User: The target is a DNA-binding XRE family transcriptional regulator from Oscillospiraceae, possibly one domain of it.
Target sequence: MRGDRLADLRKDKGLTQQDLANELNISYHTISSYETNRSNPDDEMKIKIARIFDVTLDYLLGLIDEQVSFRRDNPVDLTEEGLIRAISEKHRELGEYMELLREVHKSKE
Starting antibody Fv, HC then LC, each numbered sequentially and serving as the first reference: VH: EVQLVQSGAEVKKPGESLKISCKGSGYSFPSYWVGWVRQMPGKGLEWMGIILTKFSVIRYSPSFQGQVTISADKSISTAYLQWSSLKASDTAMYYCARDIGYGLSPAFDIWGQGTMVTVSS VL: DIQMTQSPSTLSASVGDRVTITCRASQSVGDYLAWYQQRPGKAPKLLIYKASSLQSGVPSRFSGSGSGTEFTLTISSLQPDDFATYYCQHGDKAEGSITFGQGTKVEIK

In silico complex, binder last:
Amino acid sequence: MRGDRLADLRKDKGLTQQDLANELNISYHTISSYETNRSNPDDEMKIKIARIFDVTLDYLLGLIDEQVSFRRDNPVDLTEEGLIRAISEKHRELGEYMELLREVHKSKE
Amino acid sequence: EVQLVQSGAEVKKPGESLKISCKGSGYSFPSYWVGWVRQMPGKGLEWMGIILTKFSVIRYSPSFQGQVTISADKSISTAYLQWSSLKASDTAMYYCARDIGYGLSPAFDIWGQGTMVTVSS
Amino acid sequence: DIQMTQSPSTLSASVGDRVTITCRASQSVGDYLAWYQQRPGKAPKLLIYKASSLQSGVPSRFSGSGSGTEFTLTISSLQPDDFATYYCQHGDKAEGSITFGQGTKVEIK
């Protein structure tokens, strides 16, 4: 697990190491050791950490550099303008997939 | 829409207890810090404390430690500010405010409408 | 304790003027500074966070600058709606230390 990412996630929430230790029901020293890579949590603890910070295990483990693969709270803008924008984006995405399907069909020979 | 709606104005006598509320809607209430800010008549803003419900963390300003109680009920997305024994000097406007939700630097991006508390004999 | 001192305490200006408000910290606060506007009888409104980042929905005539101990809020061309009191605010959520400046009242001449 990337201890530096754990520290960044904790700080981004405004938490001390003791606050996070209390939430995870482990010692402050254990959190400190995770964040400095002196020890590594087991898989159950890795999953728990990923859940409380709403990130993927891939991000937490260092397999990807982006948090965008976790579904953040980006609520749909429920105004008429916001809904029109969201519908337009979905329609554009559908059009892209239809064009890819046409290209696949053309290559069937 | 993201909003904080506070309980109505209060007129109290010294020595009475009081609990005012701040209800959040349109967002994941437990995931954001909520702060309480006092503004005495004609005066500036004073931070009283903050609460992050998801992690059960409460931090008080030294000036308000032991003077008020901050709490929340996450099942109804509501934060509370409570006095056990009001004083005339508690007469003020009280705001709740949501923190922007990231970083160590507080930035209150959504504010409640305020609750006026008047304490007089 | 970090003290935040605003200057001037009161400022008179005309519509169209460039207005500058200064906030000074008693010790370095990095970029942990926000600016708020409070119109009479209204709740405060966030203008600037992290010293220089403009909050969504705030007109581009507002800008913030500075780091460390000295910070500036600038209104490039004062509008009638800008008559208000302005507050700087420093804080650290992990330390539980949050402090507002004493305020600057902007009066339209």
């Amino acid at each position: 697990m990337r201890g530096d990412r754990l520290a960044d996630l904790r700080k981004d929430k405004g938490l001390t190491q003791q606050d996070l230790a209390n939430e995870l029901n482990i010692s402050y020293h254990t959190i400190s050791s995770y964040e400095t890579n002196r020890s590594n949590p087991d898989d159950e603890m890795k999953i728990k950490i990923a859940r409380i910070f709403d990130v993927t295990l891939d991000y937490l483990l260092g397999l990807i550099d982006e948090q965008v693969s976790f579904r953040r709270d980006n609520p749909v803008d429920l105004t008429e303008e916001g809904l029109i924008r969201a519908i337009s984006e979905k329609h554009r995405e559908l059009g892209e997939y239809m064009e890819l399907l046409r290209e696949v069909h053309k290559s069937k020979e | 829409e993201v909003q904080l709606v506070q309980s109505g104005a209060e007129v109290k006598k010294p020595g009475e207890s009081l609990k005012i509320s701040c209800k959040g809607s349109g967002y994941s209430f437990p995931s954001y810090w909520v702060g309480w800010v006092r503004q005495m008549p004609g005066k500036g803003l004073e931070w009283m404390g903050i609460i992050l419900t998801k992690f059960s963390v409460i931090r008080y300003s030294p000036s308000f430690q032991g003077q008020v109680t901050i709490s929340a009920d996450k099942s109804i997305s509501t934060a509370y500010l409570q006095w056990s024994s009001l004083k005339a000097s508690d007469t003020a406007m009280y705001y709740c405010a949501r923190d922007i939700g990231y970083g160590l630097s507080p930035a209150f991006d959504i504010w409640g409408q305020g609750t006026m508390v008047t304490v007089s004999s | 304790d970090i003290q935040m001192t605003q200057s001037p305490s009161t400022l008179s200006a005309s519509v169209g003027d460039r207005v500058t408000i200064t906030c000074r910290a008693s010790q370095s606060v990095g970029d942990y500074l926000a600016w708020y506007q409070q119109r009479p009888g209204k709740a405060p409104k966030l203008l600037i966070y992290k010293a220089s980042s403009l909050q969504s929905g705030v007109p581009s005539r507002f800008s913030g600058s500075g780091s460390g101990t000295e910070f500036t809020l600038t209104i490039s061309s004062l509008q009638p709606d800008d008559f208000a009191t302005y507050y700087c605010q420093h804080g650290d959520k992990a330390e539980g230390s949050i402090t507002f400046g004493q305020g600057t009242k902007v009066e339209i001449k």
All structures and outcomes here are computed, not measured: each effect comes from a structure prediction model's view of the interface, and no experiment has confirmed any of them.

User: Take HC Tyr102Phe, in CDR-H3. True or false: compared with the reference, it changes predicted binding to the target very little.

Advisor: False; binding is predicted to improve. Tyr102 only grazes the target's Asp12, and Phe102 does the same, so the contacts don't account for the gain. The substitution simply removes a hydroxyl that has no evident job here. This design becomes the reference.

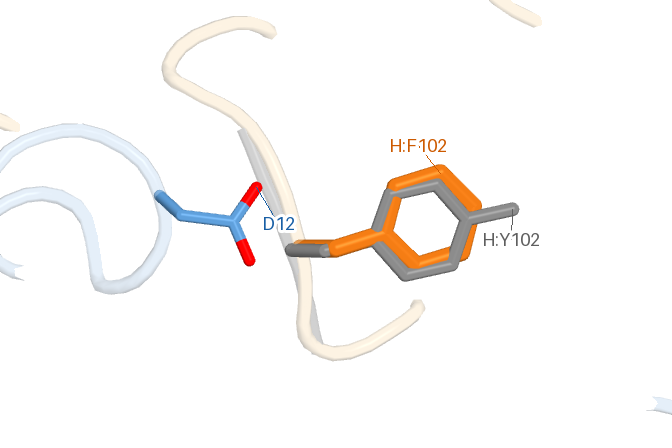
HC Tyr102Phe beside target Asp12, with the old side chain in gray, the new one in orange and the target's residues in blue. The close-ups each come from a single predicted structure, whose polar contacts are dashed; the text follows the consensus of the predictions, so the two can differ.

User: Next is HC Phe55Arg, in CDR-H2. Assuming this design were built, would it beat the reference at binding the target?

Advisor: Probably not; it is predicted to fall far short. Phe55 packs against the target's Leu15, Glu23 and Ile52. With Arg55 the model finds no pose it trusts, so no new contacts can be read. A likely reason is that a charged side chain is a poor partner for Leu15 and Ile52, even with acidic Glu23 nearby. The reference stays.

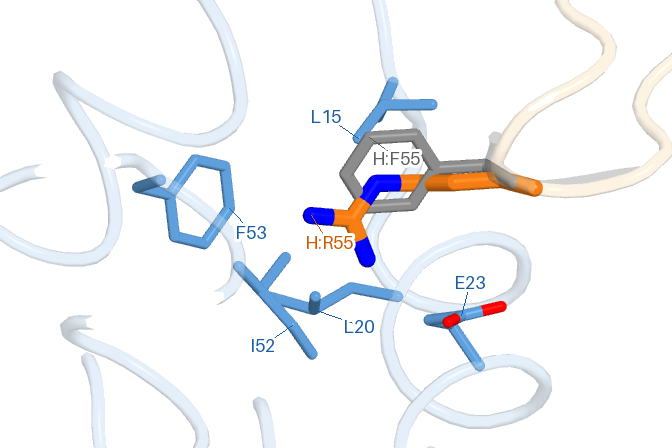
HC Phe55Arg near target residues Leu15, Leu20, Glu23, Ile52 and Phe53.

User: Could HC Phe55Val + Val57Lys, both in CDR-H2, give the binder a tighter hold on the target?

Advisor: No, a much looser hold is predicted, again without a reliable pose. In the reference, Phe55 covers Leu15, Glu23 and Ile52, while Val57 packs on the target's Asp19. Valine stays greasy but is smaller than phenylalanine, which may leave that patch undercovered. Lysine should suit Asp19 by charge, yet the pair still fails, and nothing here separates the two. The reference is unchanged.

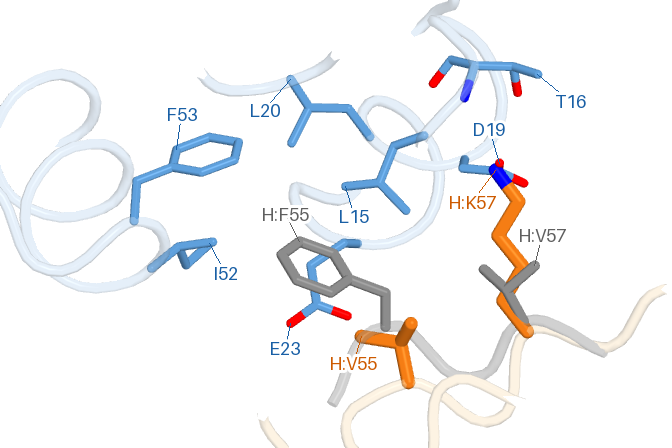
HC Phe55Val + Val57Lys near target residues Leu15, Asp19, Leu20, Glu23 and Ile52.

User: I'd like your opinion on HC Leu104Pro + Pro106Ala, both in CDR-H3. Does the pair push predicted affinity up or down?

Advisor: Up, and by a large margin. The contacts would not suggest it: Leu104 packs on the target's Lys11 and Gly14, whereas Pro104 only brushes Lys11. Residue 106 has no steady target contact before or after. Moving the proline may change the loop's own shape, but that is a guess, and the credit can't be divided. This design is the new reference.

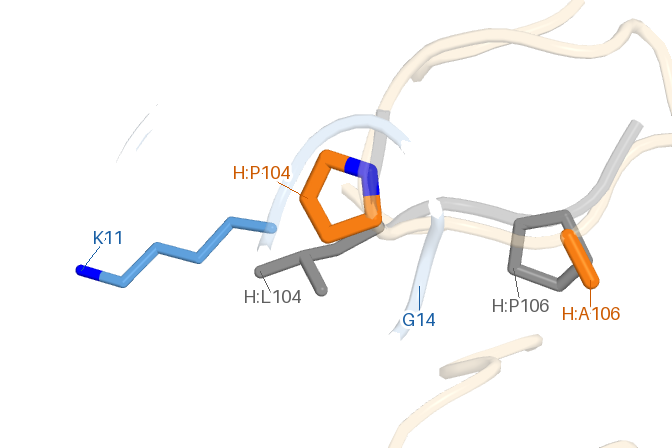
HC Leu104Pro + Pro106Ala near target residues Lys11 and Gly14.

User: Now HC Phe55Tyr + Gly103Val, in CDR-H2 and CDR-H3. Is this design a stronger or a weaker candidate for binding the target?

Advisor: Much weaker, by prediction, and no dependable pose emerges. The pair alters two working positions: Phe55 on its Leu15, Glu23 and Ile52 patch, and Gly103, whose backbone hydrogen-bonds to Asp12. Valine adds bulk where glycine has no side chain, which may disturb that contact, but the pair doesn't show which substitution matters more. The reference stands.

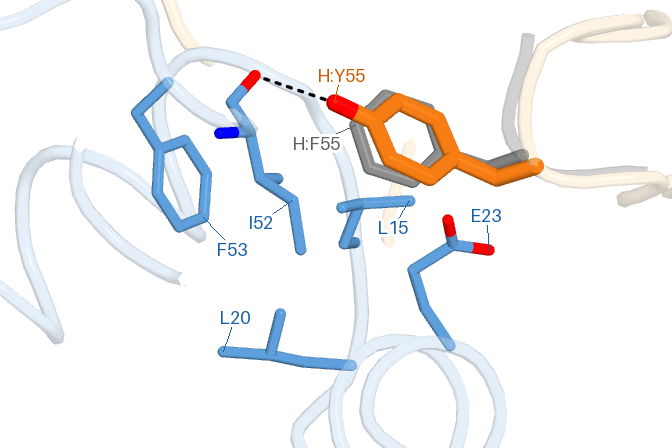
HC Phe55Tyr, from the paired design, near target residues Leu15, Leu20, Glu23, Ile52 and Phe53.

User: Does HC Ser31Gln + Arg59Asn, in CDR-H1 and CDR-H2, do anything to predicted binding at all?

Advisor: Yes, it weakens it severely, and the pose can't be trusted. Arg59's side chain hydrogen-bonds to the backbone of the target's Gly14 and forms a salt bridge with Asp19. Asparagine is uncharged, so it can't replace that salt bridge, a probable part of the loss. Ser31 holds Lys13 through its backbone, and the share owed to Gln31 is unknown. The reference remains.

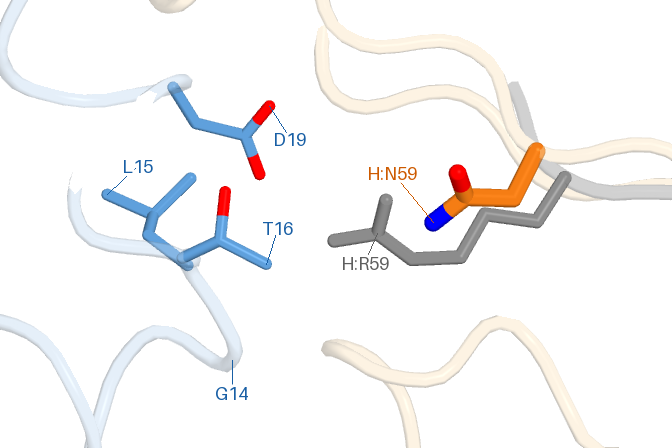
HC Arg59Asn, from the paired design, near target residues Gly14, Leu15, Thr16 and Asp19.

User: True or false: HC Ser31Asp + Leu52Phe, in CDR-H1 and CDR-H2, changes predicted binding very little compared with the reference.

Advisor: False; binding is predicted to improve. Asp31 keeps the backbone hydrogen bond to Lys13 that Ser31 makes. Leu52 lightly touches Lys13 and Leu15, while Phe52 packs firmly on Leu15, and neighboring Phe55 now reaches Leu20 too. The larger aromatic side chain plausibly covers Leu15 better, though the two substitutions aren't separated. This design becomes the reference.

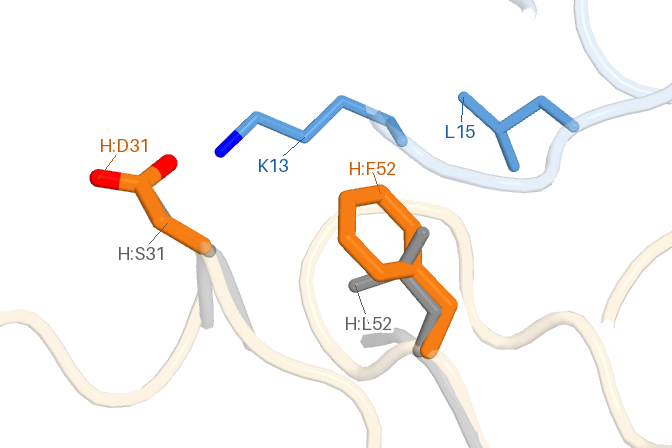
HC Ser31Asp + Leu52Phe near target residues Lys13 and Leu15.

User: Assuming HC Val57Ala + LC Glu95Gln were built, in CDR-H2 and CDR-L3, would it beat the reference?

Advisor: Probably not; the two are predicted to be about even. Val57 packs on Asp19, and the smaller Ala57 only skims it. LC residue 95 lacks a steady target contact in either form. The likely reading is that Val57's packing contributes little. The reference is kept.

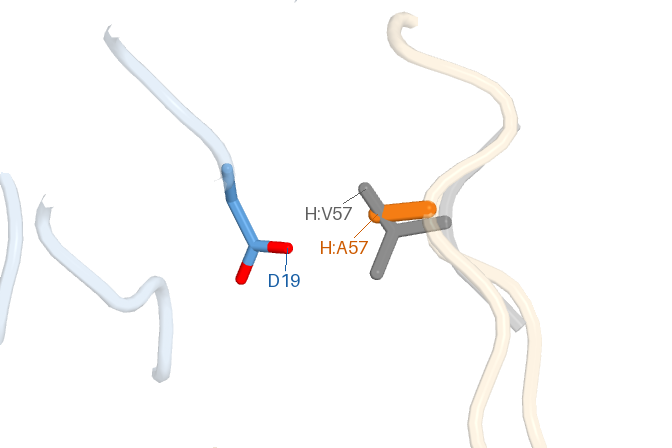
HC Val57Ala, from the paired design, near target Asp19.

User: Could HC Phe55Leu, alone, give the binder a tighter hold?

Advisor: No, the predicted hold stays similar. Phe55 now packs on Leu15, Leu20, Glu23 and Ile52; Leu55 keeps Leu15 and Glu23 but loses the other two. Leucine is still sizeable and greasy, which may be enough for this patch. The reference doesn't change.

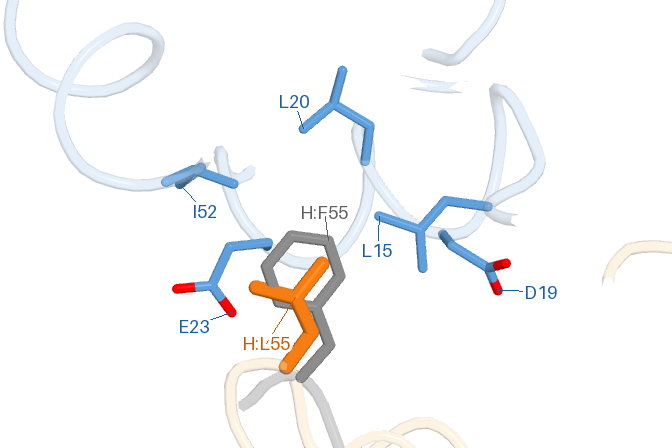
HC Phe55Leu near target residues Leu15, Asp19, Leu20, Glu23 and Ile52.

User: What is your opinion of HC Pro104Gln + LC Lys93Thr, in CDR-H3 and CDR-L3: predicted affinity up or down?

Advisor: Down, sharply. The changed residues keep local contacts: Gln104 lightly touches Lys11 and Gly14, and LC Thr93 still packs on Gly14. But the binder shifts on the target, and two backbone hydrogen bonds disappear, HC Asp31 to Lys13 and LC Ala94 to Gly14. Those losses fit the result, though not which substitution causes them. The reference holds.

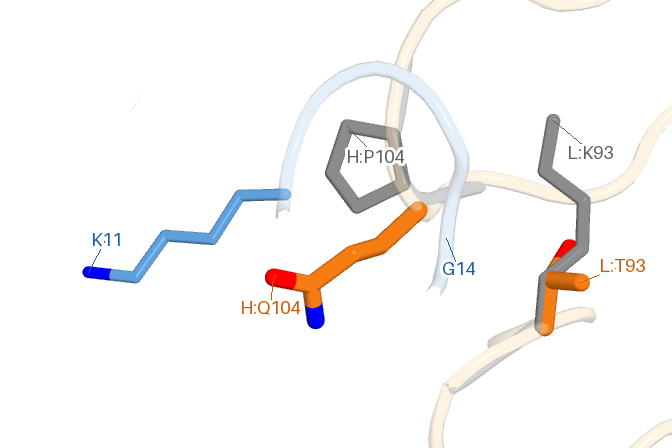
HC Pro104Gln + LC Lys93Thr near target residues Lys11 and Gly14.

User: And HC Gly103Pro + LC Ala94Tyr, in CDR-H3 and CDR-L3: a stronger or a weaker candidate?

Advisor: Far weaker, by prediction. Gly103 and LC Ala94 work through backbone hydrogen bonds, to Asp12 and Gly14. Pro103 instead packs on Lys11 and Asp12, and LC Tyr94 on Leu15 and Thr16. The binder shifts, HC Phe52 gains packing on Lys13, but Asp31's bond to Lys13 and LC Lys93's packing on Gly14 are lost. New packing seemingly doesn't repay the lost bonds. The reference stays.

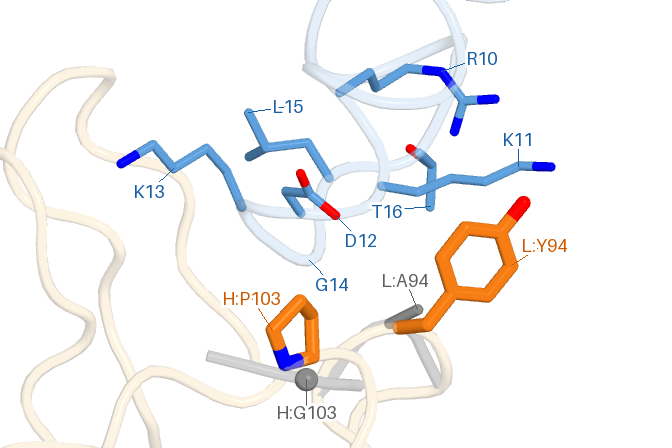
HC Gly103Pro + LC Ala94Tyr near target residues Lys11, Asp12, Gly14, Leu15 and Thr16.

User: Does HC Ser28Leu + Gly101Tyr, in CDR-H1 and CDR-H3, do anything to predicted binding?

Advisor: Yes, it weakens it greatly. Ser28 has no steady target contact, while Leu28 packs on the target's Asn74. Gly101's backbone hydrogen bond to Lys13 gives way to one from Tyr101's side chain. The pose moves and Asp31's bond to Lys13 goes. Tyrosine's bulk in place of glycine may force the shift, but Leu28 could contribute. The reference is unchanged.

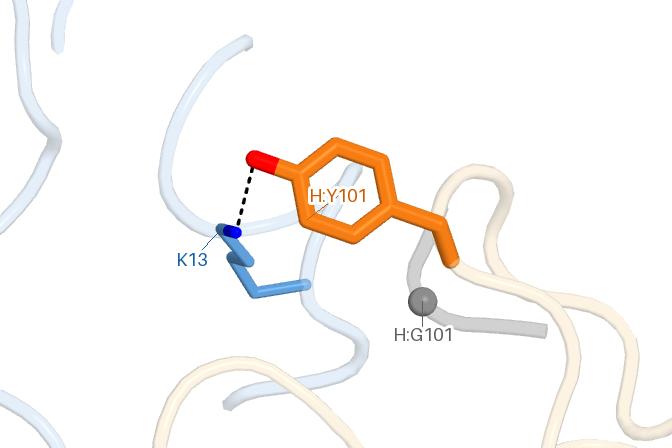
HC Gly101Tyr, from the paired design, near target Lys13.

User: True or false: LC Lys93Ser, alone in CDR-L3, changes predicted binding very little.

Advisor: False; binding is predicted to deteriorate badly. LC Lys93 packs on Gly14, and the much shorter serine hardly reaches it. LC Ala94 gains packing on Gly14, but one of HC Gly103's hydrogen bonds to Asp12 is lost. Lysine's length probably matters here. The reference stands.

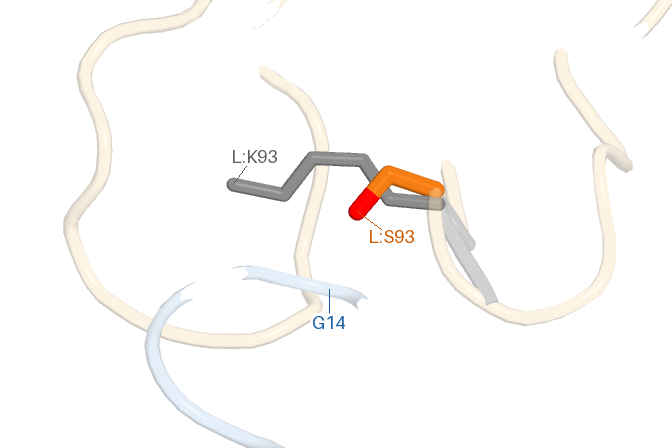
LC Lys93Ser near target Gly14.

User: Assuming HC Ser28Gly + Phe55Leu were built, in CDR-H1 and CDR-H2, would it beat the reference?

Advisor: Probably not; they are predicted to be about even. Residue 28 makes no steady contact either way. Leu55 keeps Leu15, Glu23 and Ile52 but gives up Leu20, while Trp33 gains packing on Leu15 and Phe52 on Lys13. As with Phe55Leu alone, leucine seems an adequate greasy substitute. The reference remains.

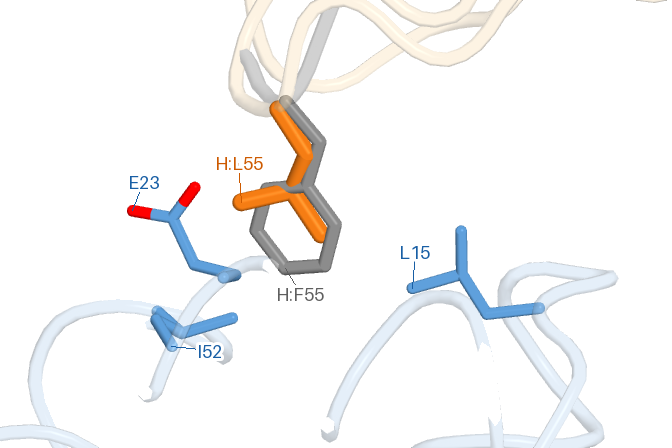
HC Phe55Leu, from the paired design, near target residues Leu15, Glu23 and Ile52.

User: Could HC Phe55Tyr, this time alone, give a tighter hold?

Advisor: No, a far looser one is predicted. Tyr55 packs only on Glu23, losing Leu15, Leu20 and Ile52, and the backbone bonds from HC Asp31 to Lys13 and LC Ala94 to Gly14 vanish as well. Tyrosine's polar hydroxyl probably sits poorly against this greasy patch. The reference is kept.

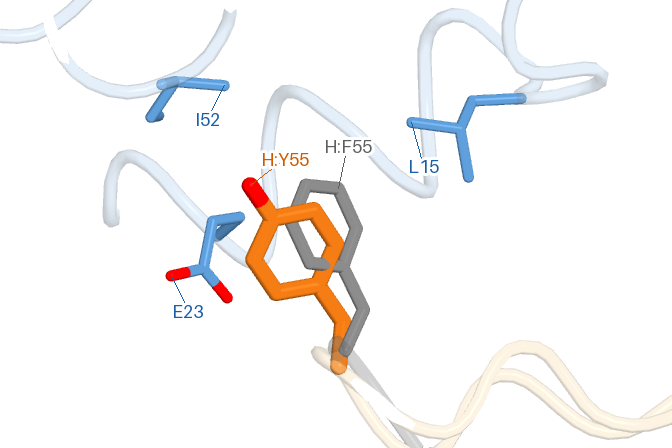
HC Phe55Tyr near target residues Leu15, Glu23 and Ile52.

User: Last, your opinion on HC Gly103Arg + LC Ser56Thr, in CDR-H3 and CDR-L2: up or down?

Advisor: Down, by a wide margin in the prediction. Arg103 keeps the backbone-to-backbone hydrogen bond with Asp12 but loses the second bond to that residue, and the binder shifts. LC residue 56 has no steady contact before or after. A bulky side chain replacing glycine is the likelier source of trouble, though the pair leaves that unproven.

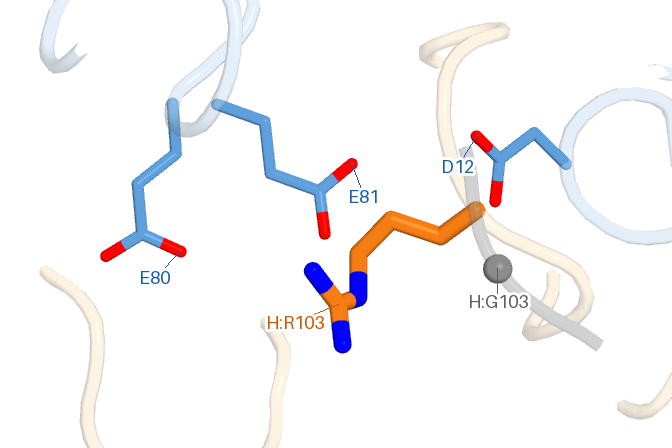
HC Gly103Arg, from the paired design, near target residues Asp12, Glu80 and Glu81.

User: Which design finishes as the best?

Advisor: The one carrying HC Ser31Asp + Leu52Phe + Tyr102Phe + Leu104Pro + Pro106Ala, predicted to be far better than the start.
Final sequences, HC then LC: VH: EVQLVQSGAEVKKPGESLKISCKGSGYSFPDYWVGWVRQMPGKGLEWMGIIFTKFSVIRYSPSFQGQVTISADKSISTAYLQWSSLKASDTAMYYCARDIGFGPSAAFDIWGQGTMVTVSS VL: DIQMTQSPSTLSASVGDRVTITCRASQSVGDYLAWYQQRPGKAPKLLIYKASSLQSGVPSRFSGSGSGTEFTLTISSLQPDDFATYYCQHGDKAEGSITFGQGTKVEIK

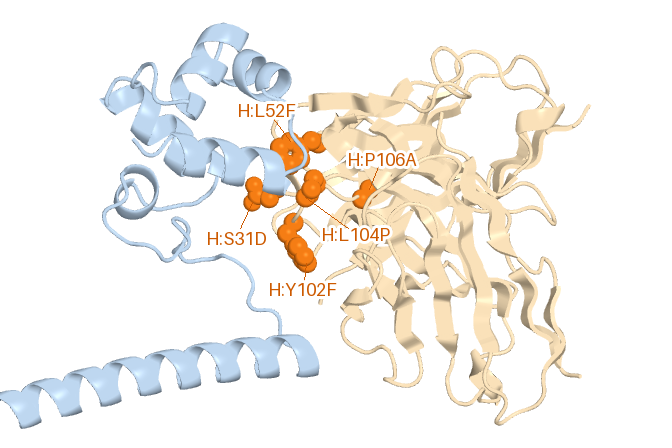
The whole final complex, with the target in pale blue, the binder in pale orange and the side chains that differ from the start as orange spheres.

User: So what does this target want from a binder?

Advisor: The predictions favor a greasy center in CDR-H2 framed by polar and backbone contacts. HC position 55 faces Leu15, Leu20, Glu23 and Ile52 and wants a large, purely greasy side chain: phenylalanine and leucine come out even, while tyrosine and arginine each fail alone. Valine fails too, but only alongside Val57Lys. Phenylalanine at HC 52 appears to help cover Leu15, though it arrives with Ser31Asp.

Around that center, keep arginine at HC 59 for Asp19 and Gly14; its only replacement, asparagine, fails in a pair. Keep glycine at HC 103, beside Asp12: valine, proline and arginine all do badly there, always with a partner. Glycine at HC 101 looks worth keeping on thinner evidence. On the light chain, lysine at 93 suits Gly14; serine alone is costly, and threonine fails in a pair. HC Trp33 and Lys54 hydrogen-bond to the backbones of Lys13 and Ile52, but neither is ever varied, so their importance is untested.

HC 57 looks tolerant of alanine. The CDR-H3 changes at 102, 104 and 106 help without better visible contacts, a reminder that contact lists don't explain everything. Above all, avoid polar or charged groups at HC 55 and bulk at HC 103.